Interviewer: A tryptophan, one helical turn from a phenylalanine, is the most distinctive residue of this site on the Syntaxin 6/10/61 N-terminal domain-containing protein from Physcomitrium patens.

The target sequence is: MSLSDPFYLVKLEIQDTVTKLQSTFARWEQLPFSSTERSVLSKELLSSCENIEWQVDELDKVTGVVENDPARFSVDAAEIERWRKWSS

The starting minibinder, 72 residues long, is: MDDDDDDDRRRRARRRFRRAIRFLREAIRLLRYFLRVVREIRRNRDADPDAEAALFTYIMALADIIREILDF

In silico complex, binder last:
Amino acid sequence: MSLSDPFYLVKLEIQDTVTKLQSTFARWEQLPFSSTERSVLSKELLSSCENIEWQVDELDKVTGVVENDPARFSVDAAEIERWRKWSS
Amino acid sequence: MDDDDDDDRRRRARRRFRRAIRFLREAIRLLRYFLRVVREIRRNRDADPDAEAALFTYIMALADIIREILDF
Repeated sequence: MSLSDPFYLVKLEIQDTVTKLQSTFARWEQLPFSSTERSVLSKELLSSCENIEWQVDELDKVTGVVENDPARFSVDAAEIERWRKWSS
Repeated sequence: MDDDDDDDRRRRARRRFRRAIRFLREAIRLLRYFLRVVREIRRNRDADPDAEAALFTYIMALADIIREILDF
């Protein structure tokens, strides 16, 4: 069993956080503005976005590590090409 | 496969990958701005529910874009 790829782990963390964010927002929309639950969910939304900020910072660091040690990570051209297509 | 060709492909792939990460970072910066505005609205207790909902709608769109960039 190979060691976990840090890049892949951070991607999964971001995907999980976005899923949680979307679920929290869907519930938040259904609540009255003055609801205590809506206030709690607003704080959760903000916290999840702060997590995404940290996770993107980790992604940037991991891509620097992959650049210096590509044999250590299983990132292929097809996966990177999908990223390029999306970003352009 | 020749080492030079393989090295060139890896170099191009890394550059494209860093560009994608930069795009994600820019999207996150905009997301952070909208969240700061939401926090200010809530602090004032005179929050306009329509304005808050509109800001969160932009936030969800940005979050969805981030997920799409990462999806594979």

Designer: The model cannot place that binder on the target with any certainty. All structures and outcomes here come from computation, not measurement.

Interviewer: Each step makes swaps in the parent, the best design so far. What does A13L+F17D+E68D do?

Designer: It makes the design less likely to bind, by the model. The binder's first helix gains a leucine and trades an aromatic ring for a charge, while an acidic side chain on its second helix shortens. Neither version docks reliably, so contacts offer no explanation.

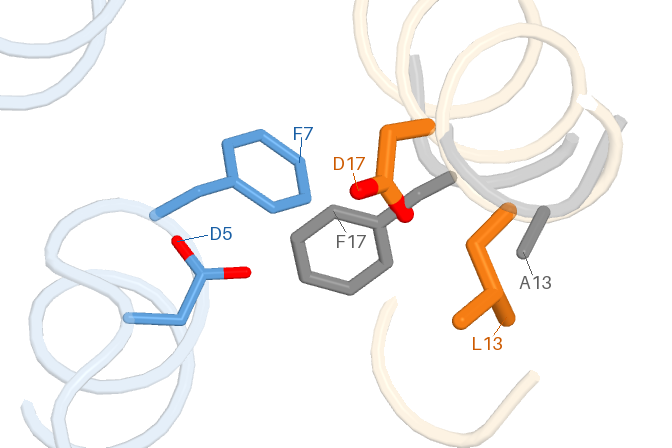
F17D and A13L near target Asp5 and Phe7, with the old binder laid onto the new pose, old side chains gray, new ones orange and target residues blue. Throughout, dashed lines are the polar contacts of just the one model drawn; a bond that most other predictions lack is treated as absent in the text.

Interviewer: And A53L?

Designer: The predicted chance of binding is about the same. A larger hydrophobic side chain on the second helix leaves the placement unresolved.

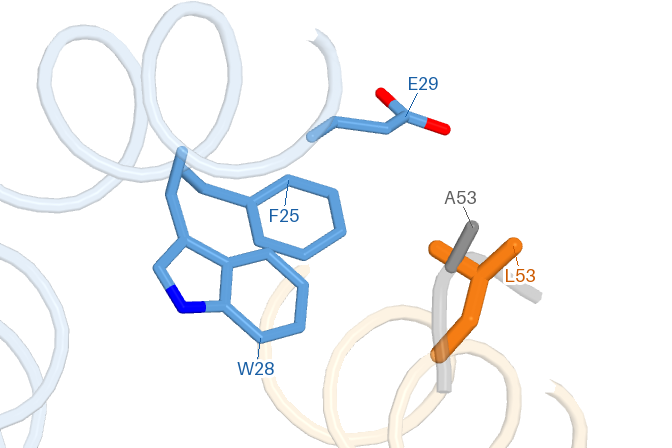
A53L beside target Phe25, Trp28 and Glu29.

Interviewer: What about F17P?

Designer: Again the model sees little change. Proline tends to disrupt a helix, but there is no dependable interface here, before or after.

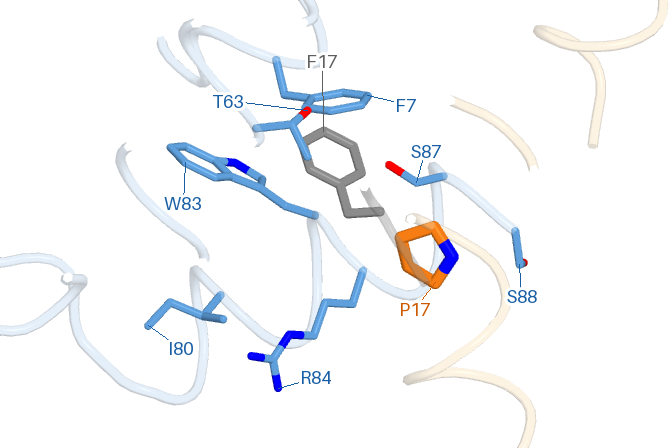
F17P with target Phe7, Thr63, Ile80 and Trp83.

Interviewer: How does A13E+A53S fare?

Designer: It is predicted to be about as likely to bind, so the start remains the parent. A pose does emerge, with binder Ser53 against target Trp28 and binder Glu13 finding no lasting partner.

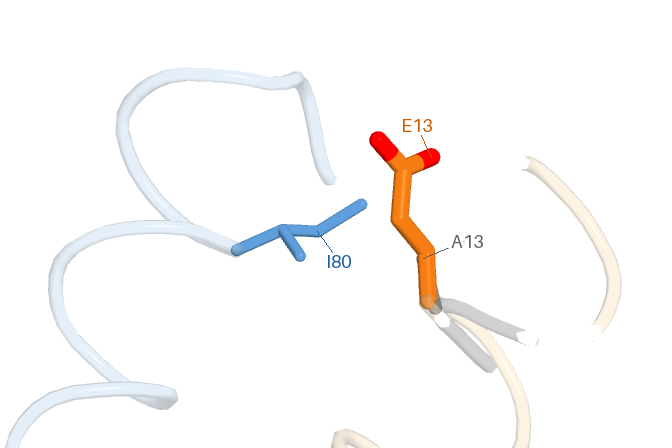
A13E near target Ile80, with the old binder laid onto the new pose.

Interviewer: What happens with I21R+F56Y+L70M?

Designer: Binding is less likely, by the model. The first helix gains a charge, and the second a ring hydroxyl and a more flexible side chain. With no trustworthy pose, I cannot trace the loss.

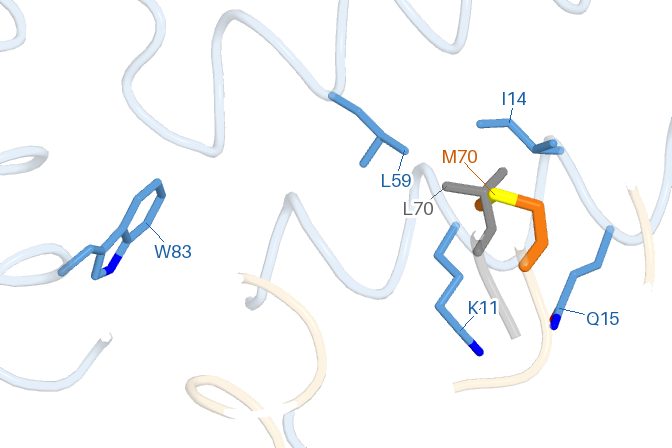
L70M with target Lys11, Ile14 and Gln15.

Interviewer: And F56Y+I69D+F72L?

Designer: That is also computed as less likely to bind, with its placement still uncertain. Binder Tyr56 is shared with the previous step, but the new charge and the lost ring near the C-terminus could matter as much.

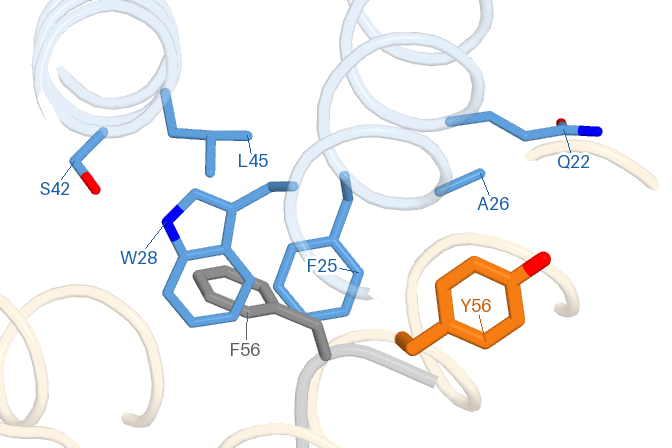
F56Y among target Phe25, Trp28, Ser42 and Leu45.

Interviewer: What of R45P+M60A+I65E?

Designer: The model rates it less likely to bind. Proline enters the connecting loop and the second helix loses hydrophobic surface, but no reliable contacts show which matters.

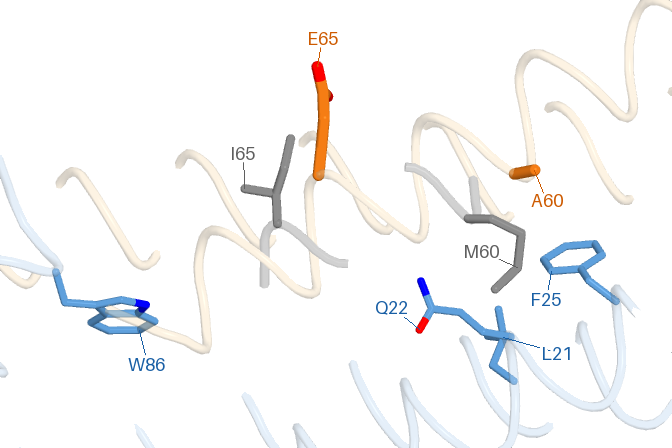
M60A and I65E with target Leu21, Gln22, Phe25 and Trp86.

Interviewer: How about D7E+L55A?

Designer: This design is more likely to bind, by the model, and becomes the parent. It has a defined pose, with binder Phe56 against target Phe25, Trp28, Leu45 and Leu46. Yet neither Glu7 on the binder's first helix nor Ala55 on its second keeps contact with the target, so the benefit is presumably indirect.

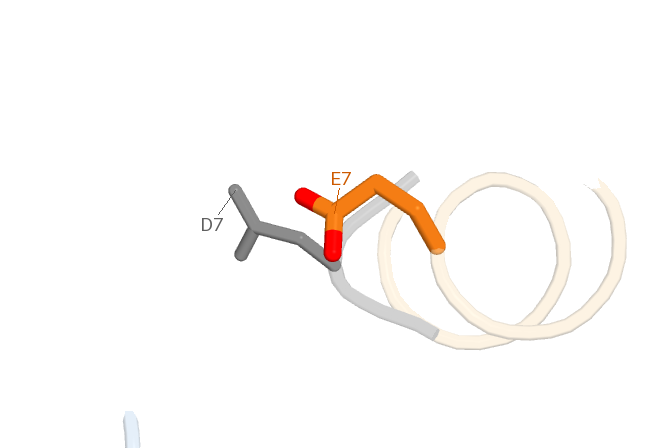
D7E, with the old binder laid onto the new pose and no target residue close enough to draw.

Interviewer: From that parent, what does E52K+F72I do?

Designer: It lowers the predicted likelihood of binding. In the parent, binder Glu52 rests on target Trp28, and the binder's terminal Phe72 grazes target Lys11. With the charge reversed and the ring gone, the pose becomes uncertain, and either swap could be responsible.

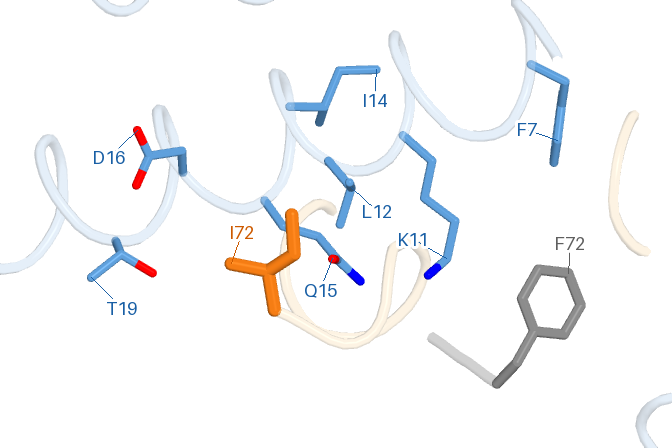
F72I near target Lys11, Ile14 and Gln15, with the variant laid onto the earlier pose.

Interviewer: And P49S+F56K?

Designer: Less likely to bind, says the model. Binder Pro49 sits against target Phe33 in the parent, but the variant has no clear placement. Putting lysine into the hydrophobic patch around target Trp28 is plausibly costly, though the pair cannot be separated.

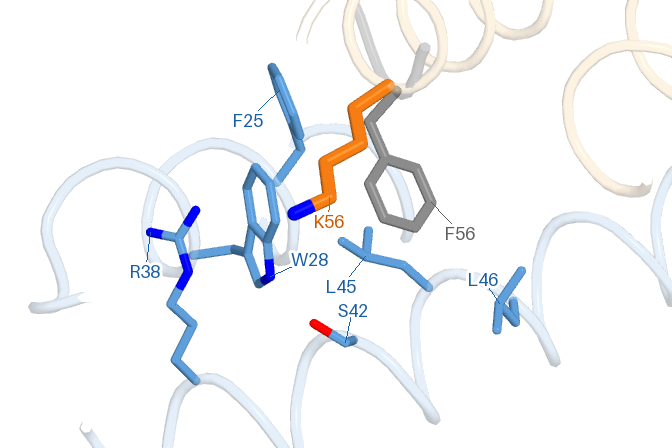
F56K among target Phe25, Trp28, Leu45 and Leu46, with the variant laid onto the earlier pose.

Interviewer: What about F56L alone?

Designer: That too is less likely to bind, by the model. The packing of binder Phe56 on the target's aromatics and leucines gives way to an unresolved pose. Since leucine is also hydrophobic, I infer that the ring's size and flat shape matter.

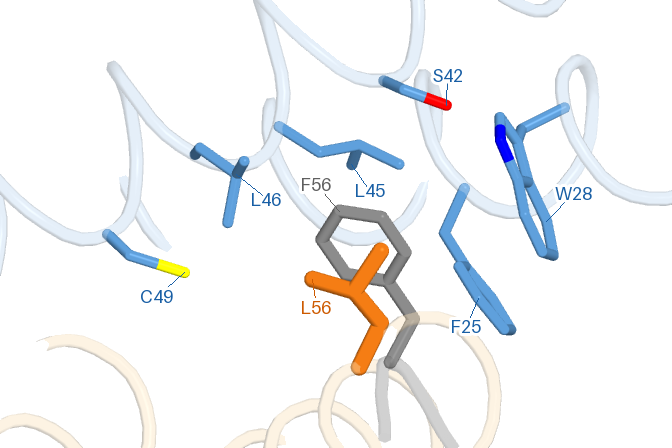
F56L among target Phe25, Trp28, Leu45 and Leu46.

Interviewer: What comes of D6P+L35I+D48T?

Designer: The model finds it more likely to bind, and all three swaps carry forward. Binder Ile35, on the first helix, keeps leucine's contact with target Cys49 and adds Glu53. Binder positions 6 and 48 have no consistent partner before or after.

The pose also moves. Binder Arg25 and Arg32 form salt bridges with target Glu67 and Asp60 respectively, binder Ile28 leaves target Ile52 and Glu53 for Leu59, and binder Leu24 leaves target Val56. No single swap can take the credit.

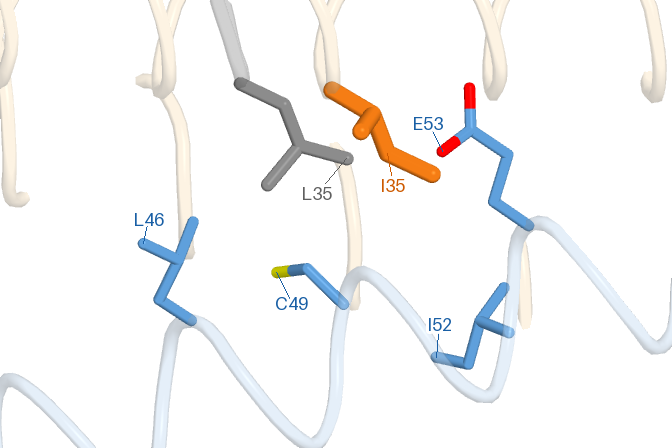
L35I beside target Leu46, Cys49, Ile52 and Glu53.

Interviewer: And F17T?

Designer: Predicted binding becomes more likely, making this the parent. Binder Phe17 lies against target Val66, Val75 and Trp83, whereas the smaller, polar threonine meets target Phe7. As the binder shifts, its Ile28 returns from target Leu59 to Ile52 and Glu53, its Leu31 reaches target Cys49, and the recent salt bridges break. Removing the ring may let the first helix seat better.

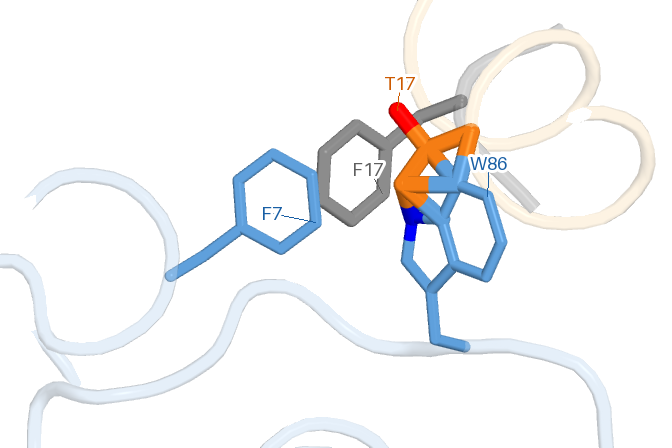
F17T near target Phe7 and Trp86, with the old binder laid onto the new pose.

Interviewer: How does F56A+R67F do?

Designer: It is far less likely to bind, by the model. Binder Ala56 retains only target Phe25 from the ring's patch. Further along the second helix, binder Arg67 rests on target Val18 and hydrogen-bonds to Thr19 and Gln22. Phenylalanine covers those residues and target Gln15 but cannot form the bonds. The first helix slips too, losing packing on target Leu46, Cys49 and Ile52 while gaining some on Val56 and Asp60.

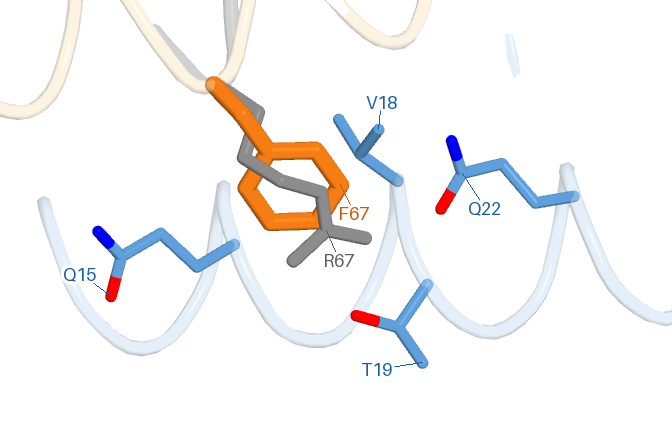
R67F with target Gln15, Val18, Thr19 and Gln22.

Interviewer: And R32Q+R67F?

Designer: The computed chance of binding again falls steeply. Binder Gln32 still touches target Glu53 but lacks arginine's salt bridge, and binder Phe67 meets only target Gln15 and Val18. Target Gln15 also trades its hydrogen bond with binder Asp71 for one with binder Leu70, involving the backbone. R67F is common to this drop and the previous one, which makes it a suspect, though it is not isolated.

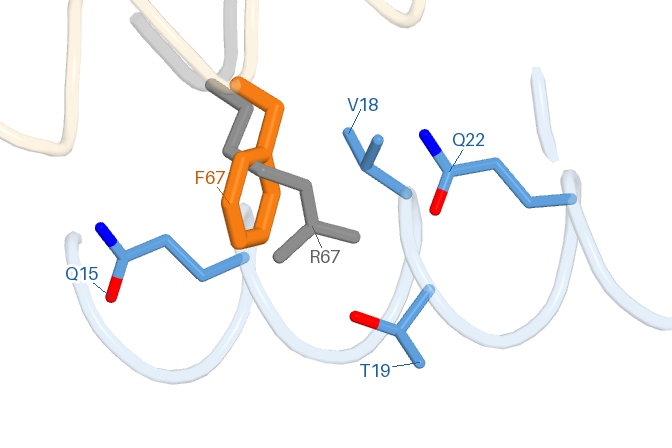
R67F beside target Gln15, Val18, Thr19 and Gln22.

Interviewer: What does A13R+I28T give?

Designer: A design more likely to bind, by the model, and a new parent. Binder Arg13 reaches target Ile80, where alanine has no stable contact. Binder Thr28 keeps target Glu53 and Val56 but releases Ile52, and a shift brings binder Ile21 onto target Asp60. Arginine's reach may help, or threonine may suit this partly polar surface.

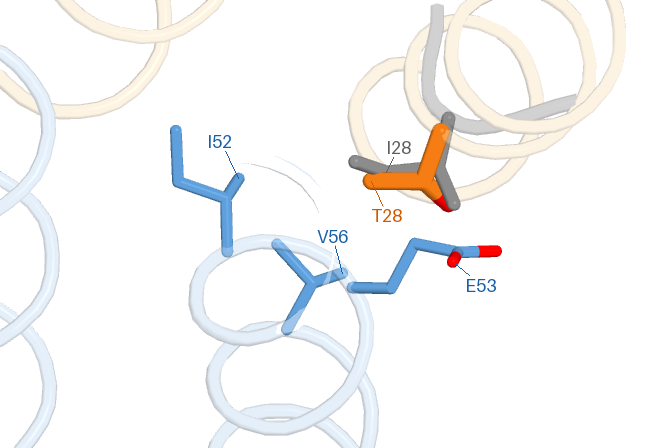
I28T with target Ile52, Glu53 and Val56.

Interviewer: What about F56I?

Designer: The model makes it far less likely to bind. Binder Ile56 holds target Phe25 and Trp28 but loses Ser42, Leu45 and Leu46. Binder Arg42 also pulls away from target Ser39, Ser42 and the like-charged Lys43. As with leucine, a smaller aliphatic side chain seems unable to replace the ring.

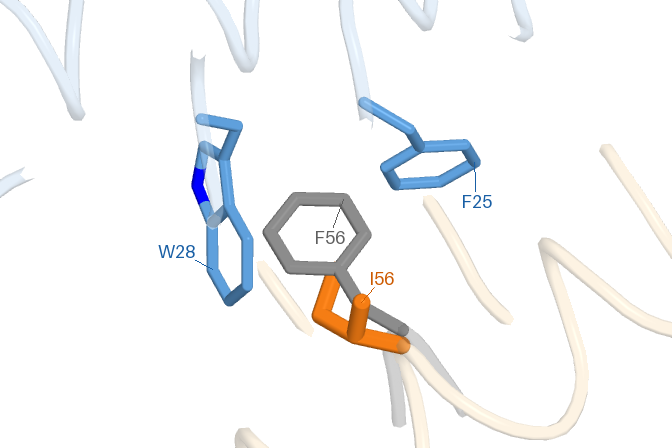
I56 replacing phenylalanine in F56I near target Phe25 and Trp28, with the old binder laid onto the new pose.

Interviewer: And R32Q+A63I?

Designer: About as likely to bind, by the model, so the parent stays. Binder Ile63 presses on target Val18 and Leu21, which alanine only brushes. Meanwhile the salt bridge to target Glu53 goes, and binder Leu31, Ala53 and Phe56 lose target Ile52, Trp28 and Phe25 respectively. Gains and losses may cancel. That R32Q is tolerated here adds to the suspicion about R67F.

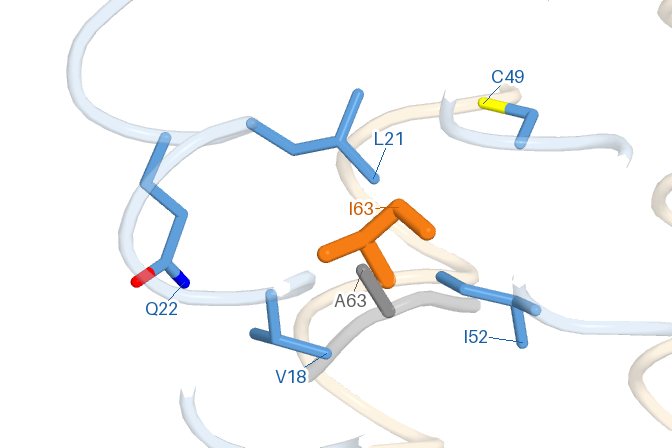
A63I with target Val18, Leu21 and Gln22.

Interviewer: How does E52W+I59A fare?

Designer: Its modelled likelihood of binding is much lower. Binder Trp52 still meets target Trp28 but loses glutamate's hydrogen bond to target Ser42, and binder Ala59 gives up isoleucine's contact with target Cys49. The pose moves, parting binder Arg42 from the target serines and binder Phe56 from target Leu46. Added bulk, a new gap, or both could be the cause.

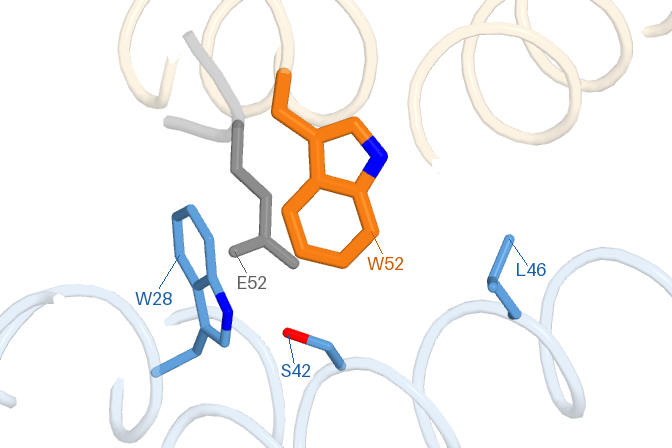
E52W beside target Trp28, Ser42 and Leu46.

Interviewer: Which design is best overall?

Designer: The one carrying D6P+D7E+A13R+F17T+I28T+L35I+D48T+L55A. By the model, it is far more likely to bind than the start, and its interface is confidently predicted.

Its sequence is: MDDDDPEDRRRRRRRRTRRAIRFLREATRLLRYFIRVVREIRRNRDATPDAEAAAFTYIMALADIIREILDF

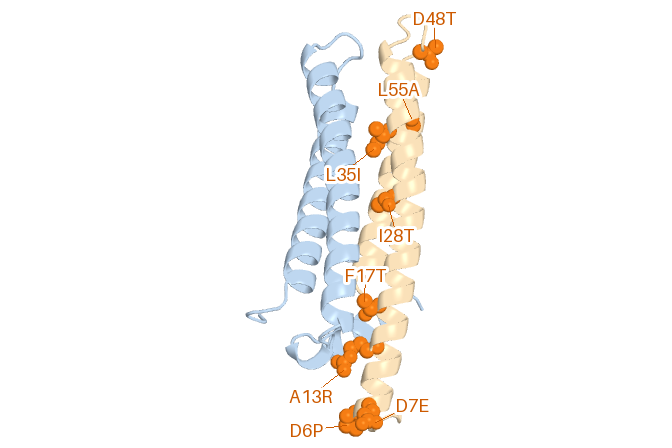
The whole final complex, with the target pale blue, the binder pale orange and side chains that differ from the start as orange spheres.

Interviewer: So what does this target want from a binder?

Designer: The predictions favor two helices with hydrophobic packing bordered by polar contacts. The clearest preference is phenylalanine at binder position 56, against target Phe25, Trp28, Leu45 and Leu46. The binder's aliphatic Leu31, Ile35, Val38 and Ile59 cover the stretch around target Leu46 and Cys49, while its Met60 lies on target Leu21 and Phe25.

On the polar side, they favor binder Arg67 hydrogen-bonding to target Thr19 and Gln22, and binder Glu52 to target Ser42, though that evidence comes from combined swaps. Binder Arg25, Arg32 and Arg39 pair with target Asp60, Glu53 and Glu50, although the Glu53 bridge appears dispensable in at least one setting. At binder position 17, threonine is favored over phenylalanine.

They disfavor smaller or charged side chains at binder position 56, and combinations that put aromatic rings where the binder's Glu52 and Arg67 make hydrogen bonds.